# Designing a minibinder against a plant leucine-rich repeat protein

A surface that mixes acidic, basic and hydrophobic side chains poses a difficult chemical problem: a binder has to cover the nonpolar patches while compensating polar groups for the water they lose. The site studied here was such a surface, formed by strands and loops of a rosid leucine-rich repeat-containing N-terminal plant-type domain-containing protein. All structures and effects on binding were computed rather than measured.

Target sequence: MRRCGCSSLHGNRLTGPIPKELGNISTLQELNVEINWLSGPLPAELGSLSQLKKLHLTSNNFTGELPQRFAELTALEELRLSDNQFIGRIPDFIHYLTSLYQLVILGSGLQGPIPSGISLLEKLSDLRISDLNGPESRVPQISNTSIEKLILRSCNLTGELPGYLANMTNLEVL

Starting minibinder, 67 residues: MKYEIEIDPDDYYYMARIELDDGRVKYRAVFYDPEEGTVEVLDKKTGEWREFDLKRDVEDLVKLFFQ

In silico complex, binder last:
């Protein structure tokens, strides 16, 4: 684990919180703990992982808000948070994560609205968000033409179907 | 109770979504064999991996999602 640039413990019966000491593994590029019984809030110390490219947390019992220090994960390419019990909003700091290819938030517990800063994620190709609580909001402005998968399901969105969809020439799923 | 089930590939697993007609929705990462029509899912209550045949056991799968 300490010398590996990737860590994968998915599909096990791990319990309890992610230990904050994982933030000390400065070379870590992948943290995949999907499909376990992990719980509690995410430790803010994970924000110290300046080389982290993949954070895969789907299908656990995580709670609390996404830590503000995750704004520091500027190398992050893939963020998967589906099937958890998070609270609070999808954070505005998402716009700092400019390396993101993939953002998947299906039934996560997080609330809307979807931050307008998502339009700044120019590398985003896979955007899937579902089942956001919270106020009505308009479909976010997305100028990114690299999107291949776009799902905004049950996010309390209102308004017109946006014309920019016609500019997404790589779109394969809607 | 009526329900809708969607099972979509996502990396090395599938994401299963079950929606009940009263609006409740649950997602779960599962291991799905489309040739056999079977789903393996972690029972978060017992800690056991359980297998369900979608032709015969779908109502039990729904119960597990919403337990």
């Amino acid at each position: 684990m300490r010398r590996c640039g990737c860590s994968s413990l998915h599909g096990n019966r791990l319990t309890g919180p992610i230990p904050k000491e994982l933030g000390n593994i400065s070379t870590l590029q992948e943290l995949n703990v999907e499909i376990n019984w992990l719980s509690g809030p995410l430790p803010a110390e994970l924000g110290s992982l300046s080389q982290l490219k993949k954070l895969h947390l789907t299908s656990n019992n995580f709670t609390g808000e996404l830590p503000q220090r995750f704004a520091e994960l500027t190398a992050l390419e893939e963020l998967r948070l589906s099937d958890n019990q998070f609270i609070g909003r999808i954070p505005d700091f998402i716009h700092y994560l400019t390396s993101l290819y993939q953002l998947v938030i299906l039934g996560s517990g997080l609330q809307g609205p979807i931050p307008s800063g998502i339009s700044l994620l120019e590398k985003l190709s896979d955007l899937r968000i579902s089942d956001l609580n919270g106020p009505e909001s308009r479909v976010p402005q997305i100028s990114n033409t690299s999107i291949e998968k776009l799902i905004l399901r049950s996010c309390n969105l209102t308004g017109e179907l946006p014309g920019y969809l016609a500019n997404m020439t790589n779109l394969e799923v809607l | 109770m009526k329900y809708e089930i969607e099972i979509d590939p996502d990396d090395y697993y599938y994401m299963a979504r079950i929606e009940l007609d009263d609006g409740r929705v649950k997602y779960r990462a599962v291991f799905y064999d489309p040739e056999e029509g079977t789903v393996e899912v972690l029972d978060k209550k017992t800690g056991e991996w359980r297998e369900f045949d979608l032709k015969r056991d779908v109502e039990d799968l729904v119960k597990l999602f919403f337990q």

A script chose each mutation in the binder, and each step was built on, and compared with, the best design so far.

## 1. p.Asp10Pro

Binder Asp10, on strand 1, formed salt bridges with target Arg80 and Arg128. Proline was predicted to impair binding and was not kept. No reliable bound pose emerged, but removing the charge and constraining the strand's backbone could each have contributed.

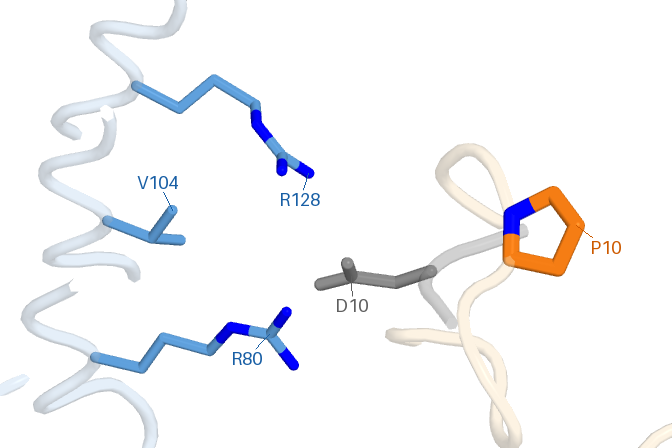
The p.Asp10Pro site with target Arg80, Val104 and Arg128, showing the old side chain in gray, the new one in orange and target residues in blue. Here and below, any dashes link polar atoms that lie close in one sampled model; only those that persist from model to model count as bonds in the text.

## 2. p.Leu42Val

On strand 4, binder Leu42 only grazed target Asn12, Ile35 and Trp37. Predicted affinity was essentially unchanged with valine, so leucine stayed. Valine just brushed Ile35, suggesting that one marginal hydrophobic contact had replaced another.

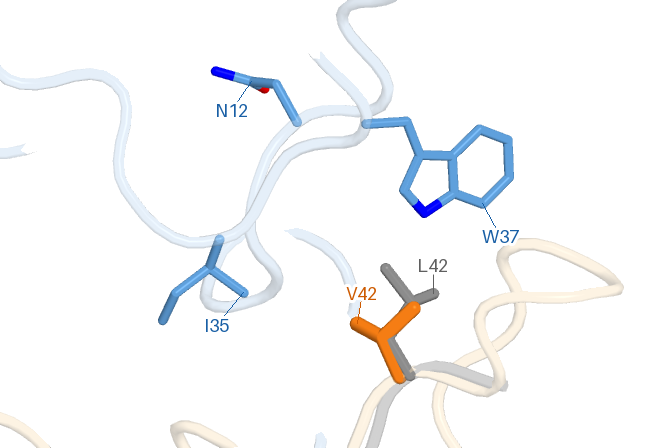
Binder p.Leu42Val beside target Asn12, Ile35 and Trp37.

## 3. p.Phe31Tyr

Binder Phe31, on strand 3, made only faint contact with target Ile35. Predicted affinity increased with tyrosine, and the mutation was carried forward. Tyr31 hydrogen-bonded to target His10 and packed against Gly11 and Ile35, while binder Lys44 gained a hydrogen bond to the backbone of target Asp83. The added hydroxyl probably anchored the ring against the target's loops.

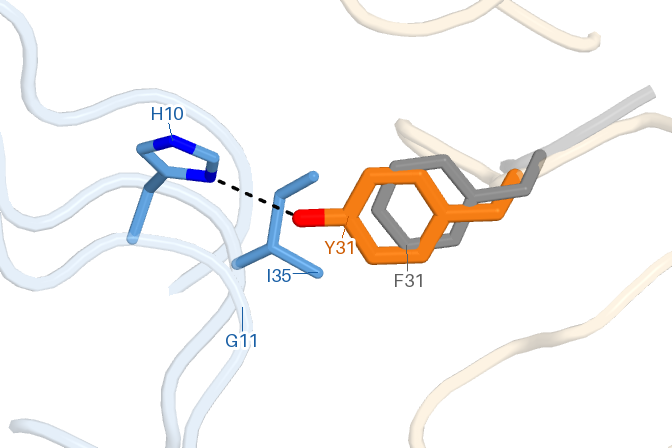
Binder p.Phe31Tyr with target His10, Gly11 and Ile35.

## 4. p.Leu42Met

In the Tyr31 design, binder Leu42 rested against target Asn36. Methionine was predicted to improve binding and was retained. It reached target Arg13 as well as Asn36, and binder Glu51 gained a salt bridge with target Arg2. A longer, unbranched side chain likely followed this surface better than leucine or valine.

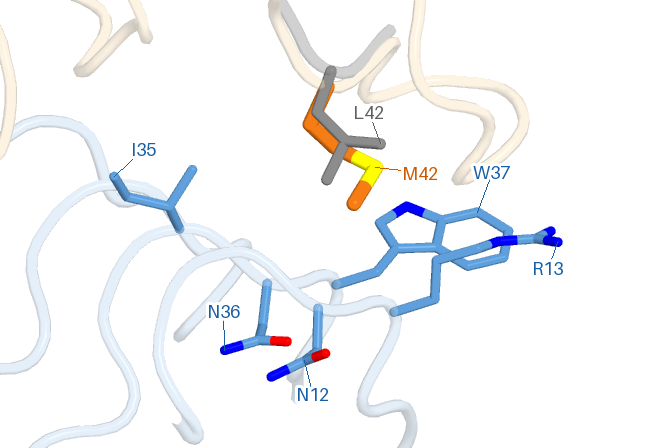
Binder p.Leu42Met near target Arg13, Asn36 and Trp37.

## 5. p.Val25Glu

Binder Val25, on strand 3, lay at the edge of contact with target Asp131. Glutamate increased predicted affinity and joined the best design so far. It packed against Asp131 despite their like charges. Elsewhere, binder Tyr12 and Arg28 gained packing on target Asn32 and Asp83, respectively, while binder Glu6 lost its salt bridge to target Arg153 and binder Tyr13 its hydrogen bond to target Glu34. These contacts did not clearly explain the gain.

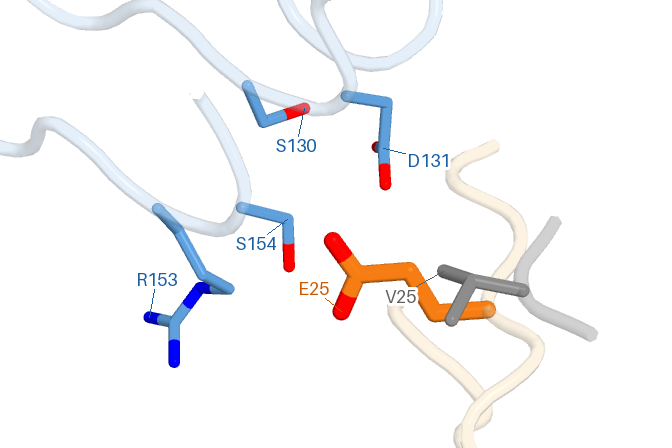
Binder p.Val25Glu with target Ser130, Asp131, Arg153 and Ser154.

## 6. p.Asp43Ile

Binder Asp43, on strand 4, scarcely reached target Trp37. With isoleucine, predicted affinity decreased, and aspartate was kept. Ile43 had no stable target contact, and binder Arg28 lost its salt bridge to target Asp83. The effect may have been indirect, through the positioning of nearby binder residues.

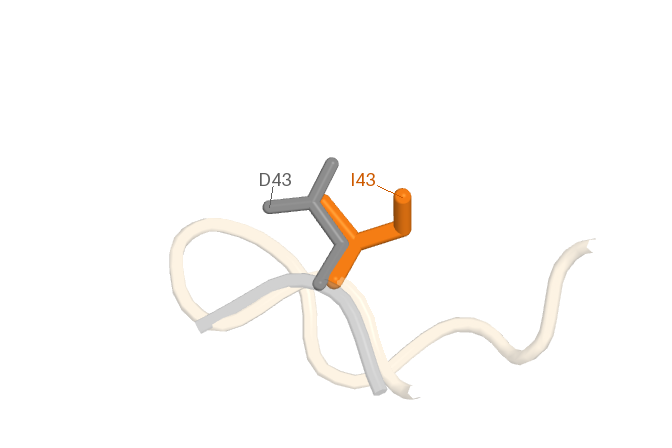
Binder p.Asp43Ile, with no target residue close enough to be drawn.

## 7. p.Met42Asn

In the best design so far, binder Met42 lay against target Arg13, Asn36 and Trp37. Asparagine was predicted to impair binding severely and was discarded. It barely reached Arg13 and Trp37, probably being too short and polar to replace methionine's packing.

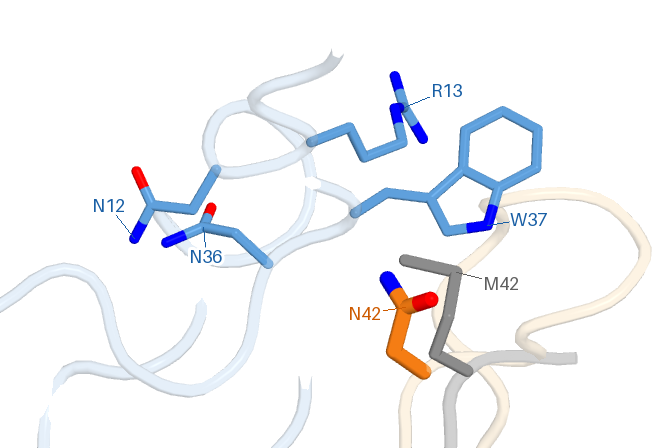
Binder p.Met42Asn beside target Arg13, Asn36 and Trp37.

## 8. p.Arg28Leu

From strand 3, binder Arg28 packed against target Asp83 and formed a salt bridge with it. Leucine brought a large decrease in predicted affinity, so arginine remained. Leu28 only skimmed target Ser59 and Asp83, apparently lacking the reach and charge that this carboxylate favored.

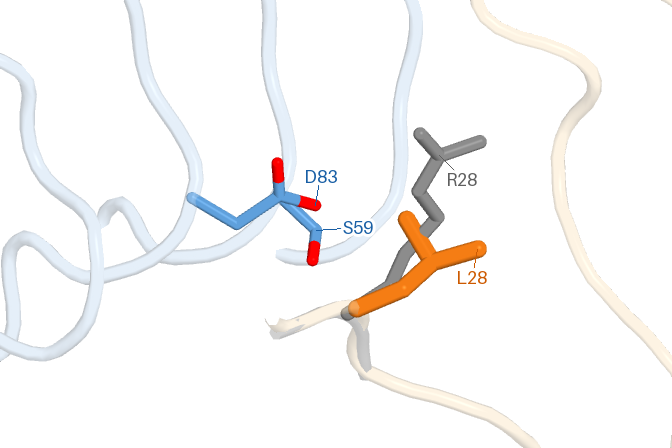
Binder p.Arg28Leu with target Ser59 and Asp83.

## 9. p.Glu25Arg

Binder Glu25 sat against the similarly charged target Asp131. Predicted affinity decreased sharply with arginine, and glutamate was kept. Arg25 nevertheless formed a salt bridge with Asp131 and packed on it and target Ser154. Meanwhile, binder Asp11 lost its packing and salt bridge with target Arg80, although binder Asp10 and Glu6 regained salt bridges. The contacts left the loss unexplained, and local charge pairing was a poor guide here.

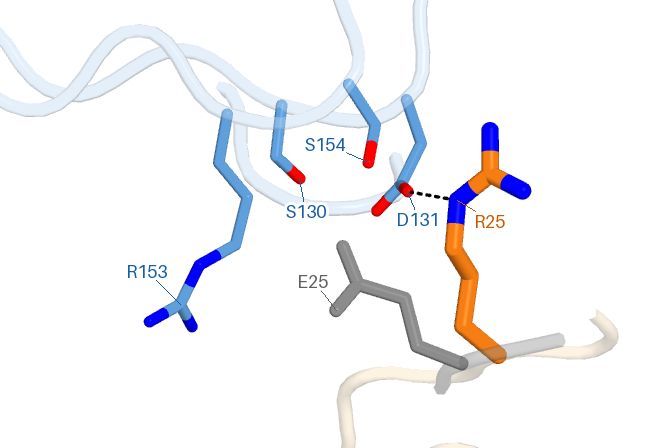
Binder p.Glu25Arg near target Asp131, Arg153 and Ser154.

## 10. p.Tyr12Phe

Binder Tyr12, in a loop, packed on target His10 and Asn32 and hydrogen-bonded to Asn32 and Glu34. Phenylalanine was predicted to impair binding and was dropped. Only the packing on His10 survived, suggesting that the hydroxyl tied the ring to this polar patch.

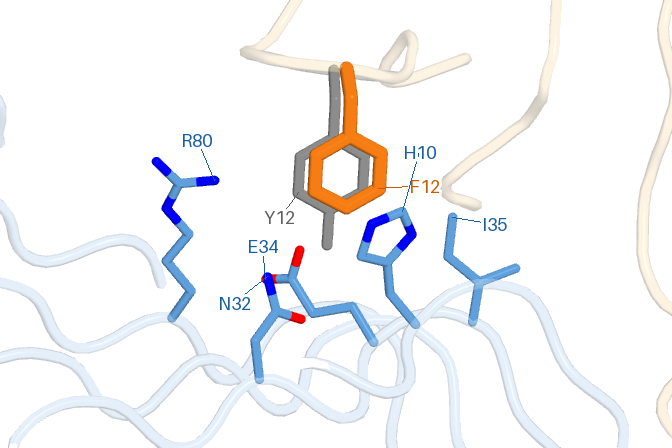
Binder p.Tyr12Phe with target His10, Asn32 and Glu34.

## 11. p.Lys44Glu

Binder Lys44, also in a loop, formed a salt bridge with target Asp83 and hydrogen bonds to the backbones of Asn60 and Asp83. Its own backbone bonded to target Trp37. A steep decrease in predicted affinity followed the change to glutamate, which was not kept. Those interactions vanished, and Glu44 sat near Asp83, where repulsion probably added to the cost.

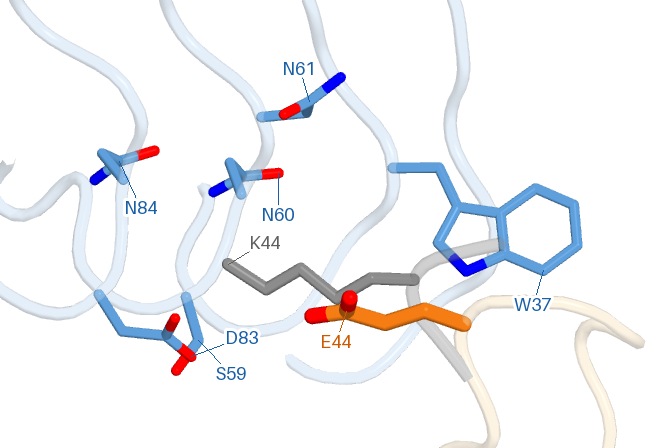
Binder p.Lys44Glu beside target Trp37, Asn60 and Asp83.

## 12. p.Ala29Leu

Binder Ala29, on strand 3, packed against target Ile35 and made a backbone hydrogen bond to Ser59. Leucine decreased predicted affinity, so alanine stayed. Leu29 kept these contacts and also reached target Glu34 and Thr58. However, binder Asp10 lost its salt bridge to target Arg128, and binder Tyr12 its hydrogen bond to target Asn32. The extra bulk may have displaced the neighboring interface.

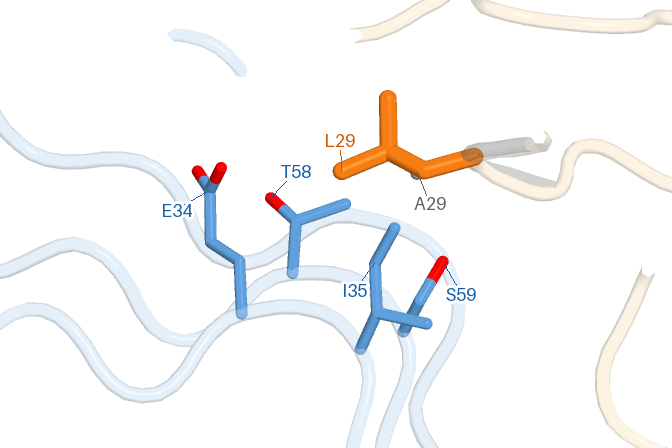
Binder p.Ala29Leu with target Glu34, Ile35, Thr58 and Ser59.

## 13. p.Ala29Thr

Binder Ala29, with its contacts to target Ile35 and Ser59, was next changed to threonine. This was predicted to impair binding greatly and was also set aside. Thr29 added packing on target Thr58 and Ser59 and a further hydrogen bond to Ser59, but binder Tyr12 lost its hold on target Asn32 and Glu34. Crowding again seemed likely, perhaps worsened by branching close to the backbone.

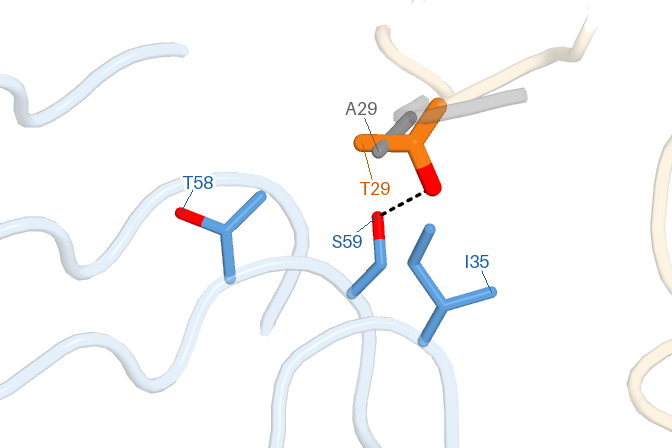
Binder p.Ala29Thr near target Ile35, Thr58 and Ser59.

## 14. p.Asp10Tyr

In the best design so far, binder Asp10 formed a salt bridge with target Arg128. Predicted affinity decreased with tyrosine, and the mutation was left behind. The ring packed on target Arg80, Val104 and Arg128, which apparently did not repay the lost charge pairing. As with proline, a neutral residue fared worse than aspartate.

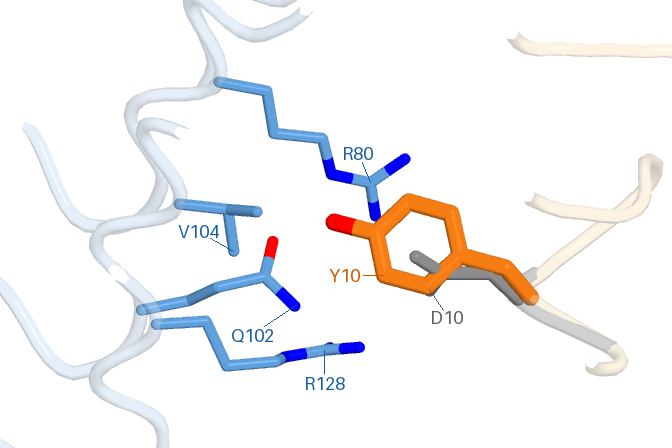
Binder p.Asp10Tyr with target Arg80, Val104 and Arg128.

## 15. p.Lys44Arg

Binder Lys44 linked target Asp83, Asn60 and Trp37 through hydrogen bonds and a salt bridge. Arginine was predicted to impair binding, so lysine remained. Arg44 kept the salt bridge and packed on Trp37, but lost the hydrogen bonds. Together with the glutamate result, this suggested that both positive charge and lysine's compact ammonium group mattered.

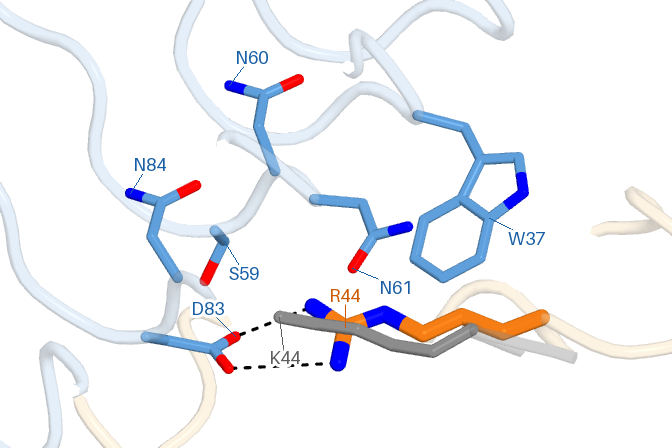
Binder p.Lys44Arg beside target Trp37, Asn60 and Asp83.

## 16. p.Tyr27Trp

Binder Tyr27, on strand 3, packed on target Leu106 and Ser130 and hydrogen-bonded to Arg153. Tryptophan left predicted affinity about level and was not adopted. It preserved the packing and hydrogen-bonded to target Ser130 and Asp131 instead, suggesting that either polar aromatic could serve.

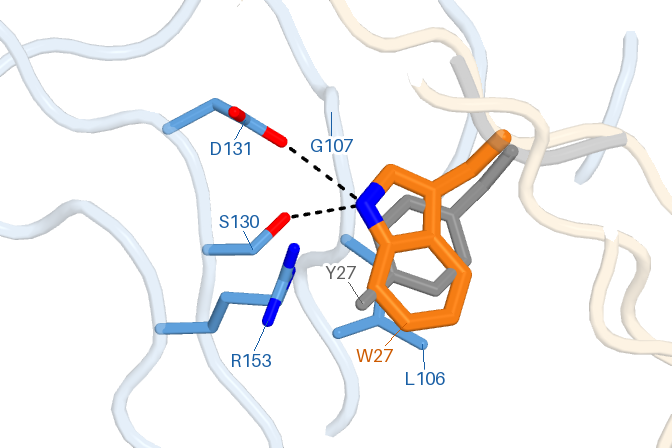
Binder p.Tyr27Trp with target Leu106, Ser130, Asp131 and Arg153.

## The resulting design and what the target favored

The overall best design, reached at step 5, carried p.Val25Glu + p.Phe31Tyr + p.Leu42Met. Its predicted affinity was far higher than that of the starting design, and its interface was modelled with confidence.

Final sequence: MKYEIEIDPDDYYYMARIELDDGREKYRAVYYDPEEGTVEVMDKKTGEWREFDLKRDVEDLVKLFFQ

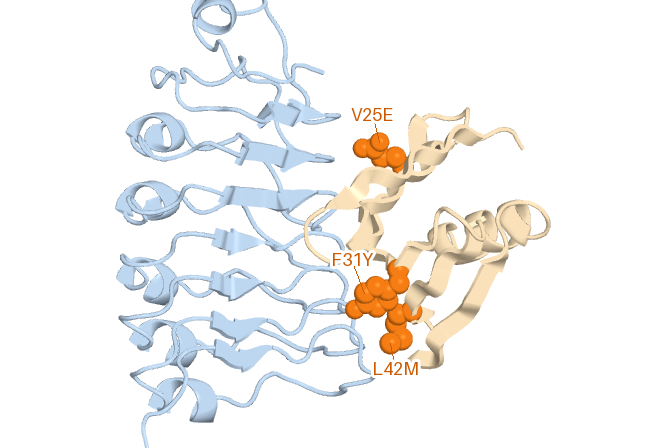
The final complex, with the target in pale blue, the binder in pale orange and side chains differing from the start as orange spheres.

Around target Ile35, the predictions favored a small binder Ala29, a Tyr31 able to hydrogen-bond to target His10, and a long, flexible Met42 against target Arg13, Asn36 and Trp37. Binder Tyr13 and Trp49 also packed on Ile35 but were never varied. The polar patch at target Asn32 and Glu34 favored the hydroxyl of binder Tyr12, while target Leu106 and Ser130 accepted tyrosine or tryptophan at binder position 27.

Among the charged sites, target Asp83 favored binder Arg28 and specifically lysine at position 44. Target Arg80 and Arg128 were met by binder Asp11 and Asp10, and aspartate was preferred at position 10. Glutamate did best at binder position 25, although target Asp131 lay beside it.

The predictions argued against enlarging binder Ala29, removing the Tyr12 hydroxyl, neutralizing or reversing the charges at 10, 28 and 44, and placing arginine at 25, asparagine at 42 or isoleucine at 43. Extra local contacts were no assurance of higher predicted affinity when interactions elsewhere were lost.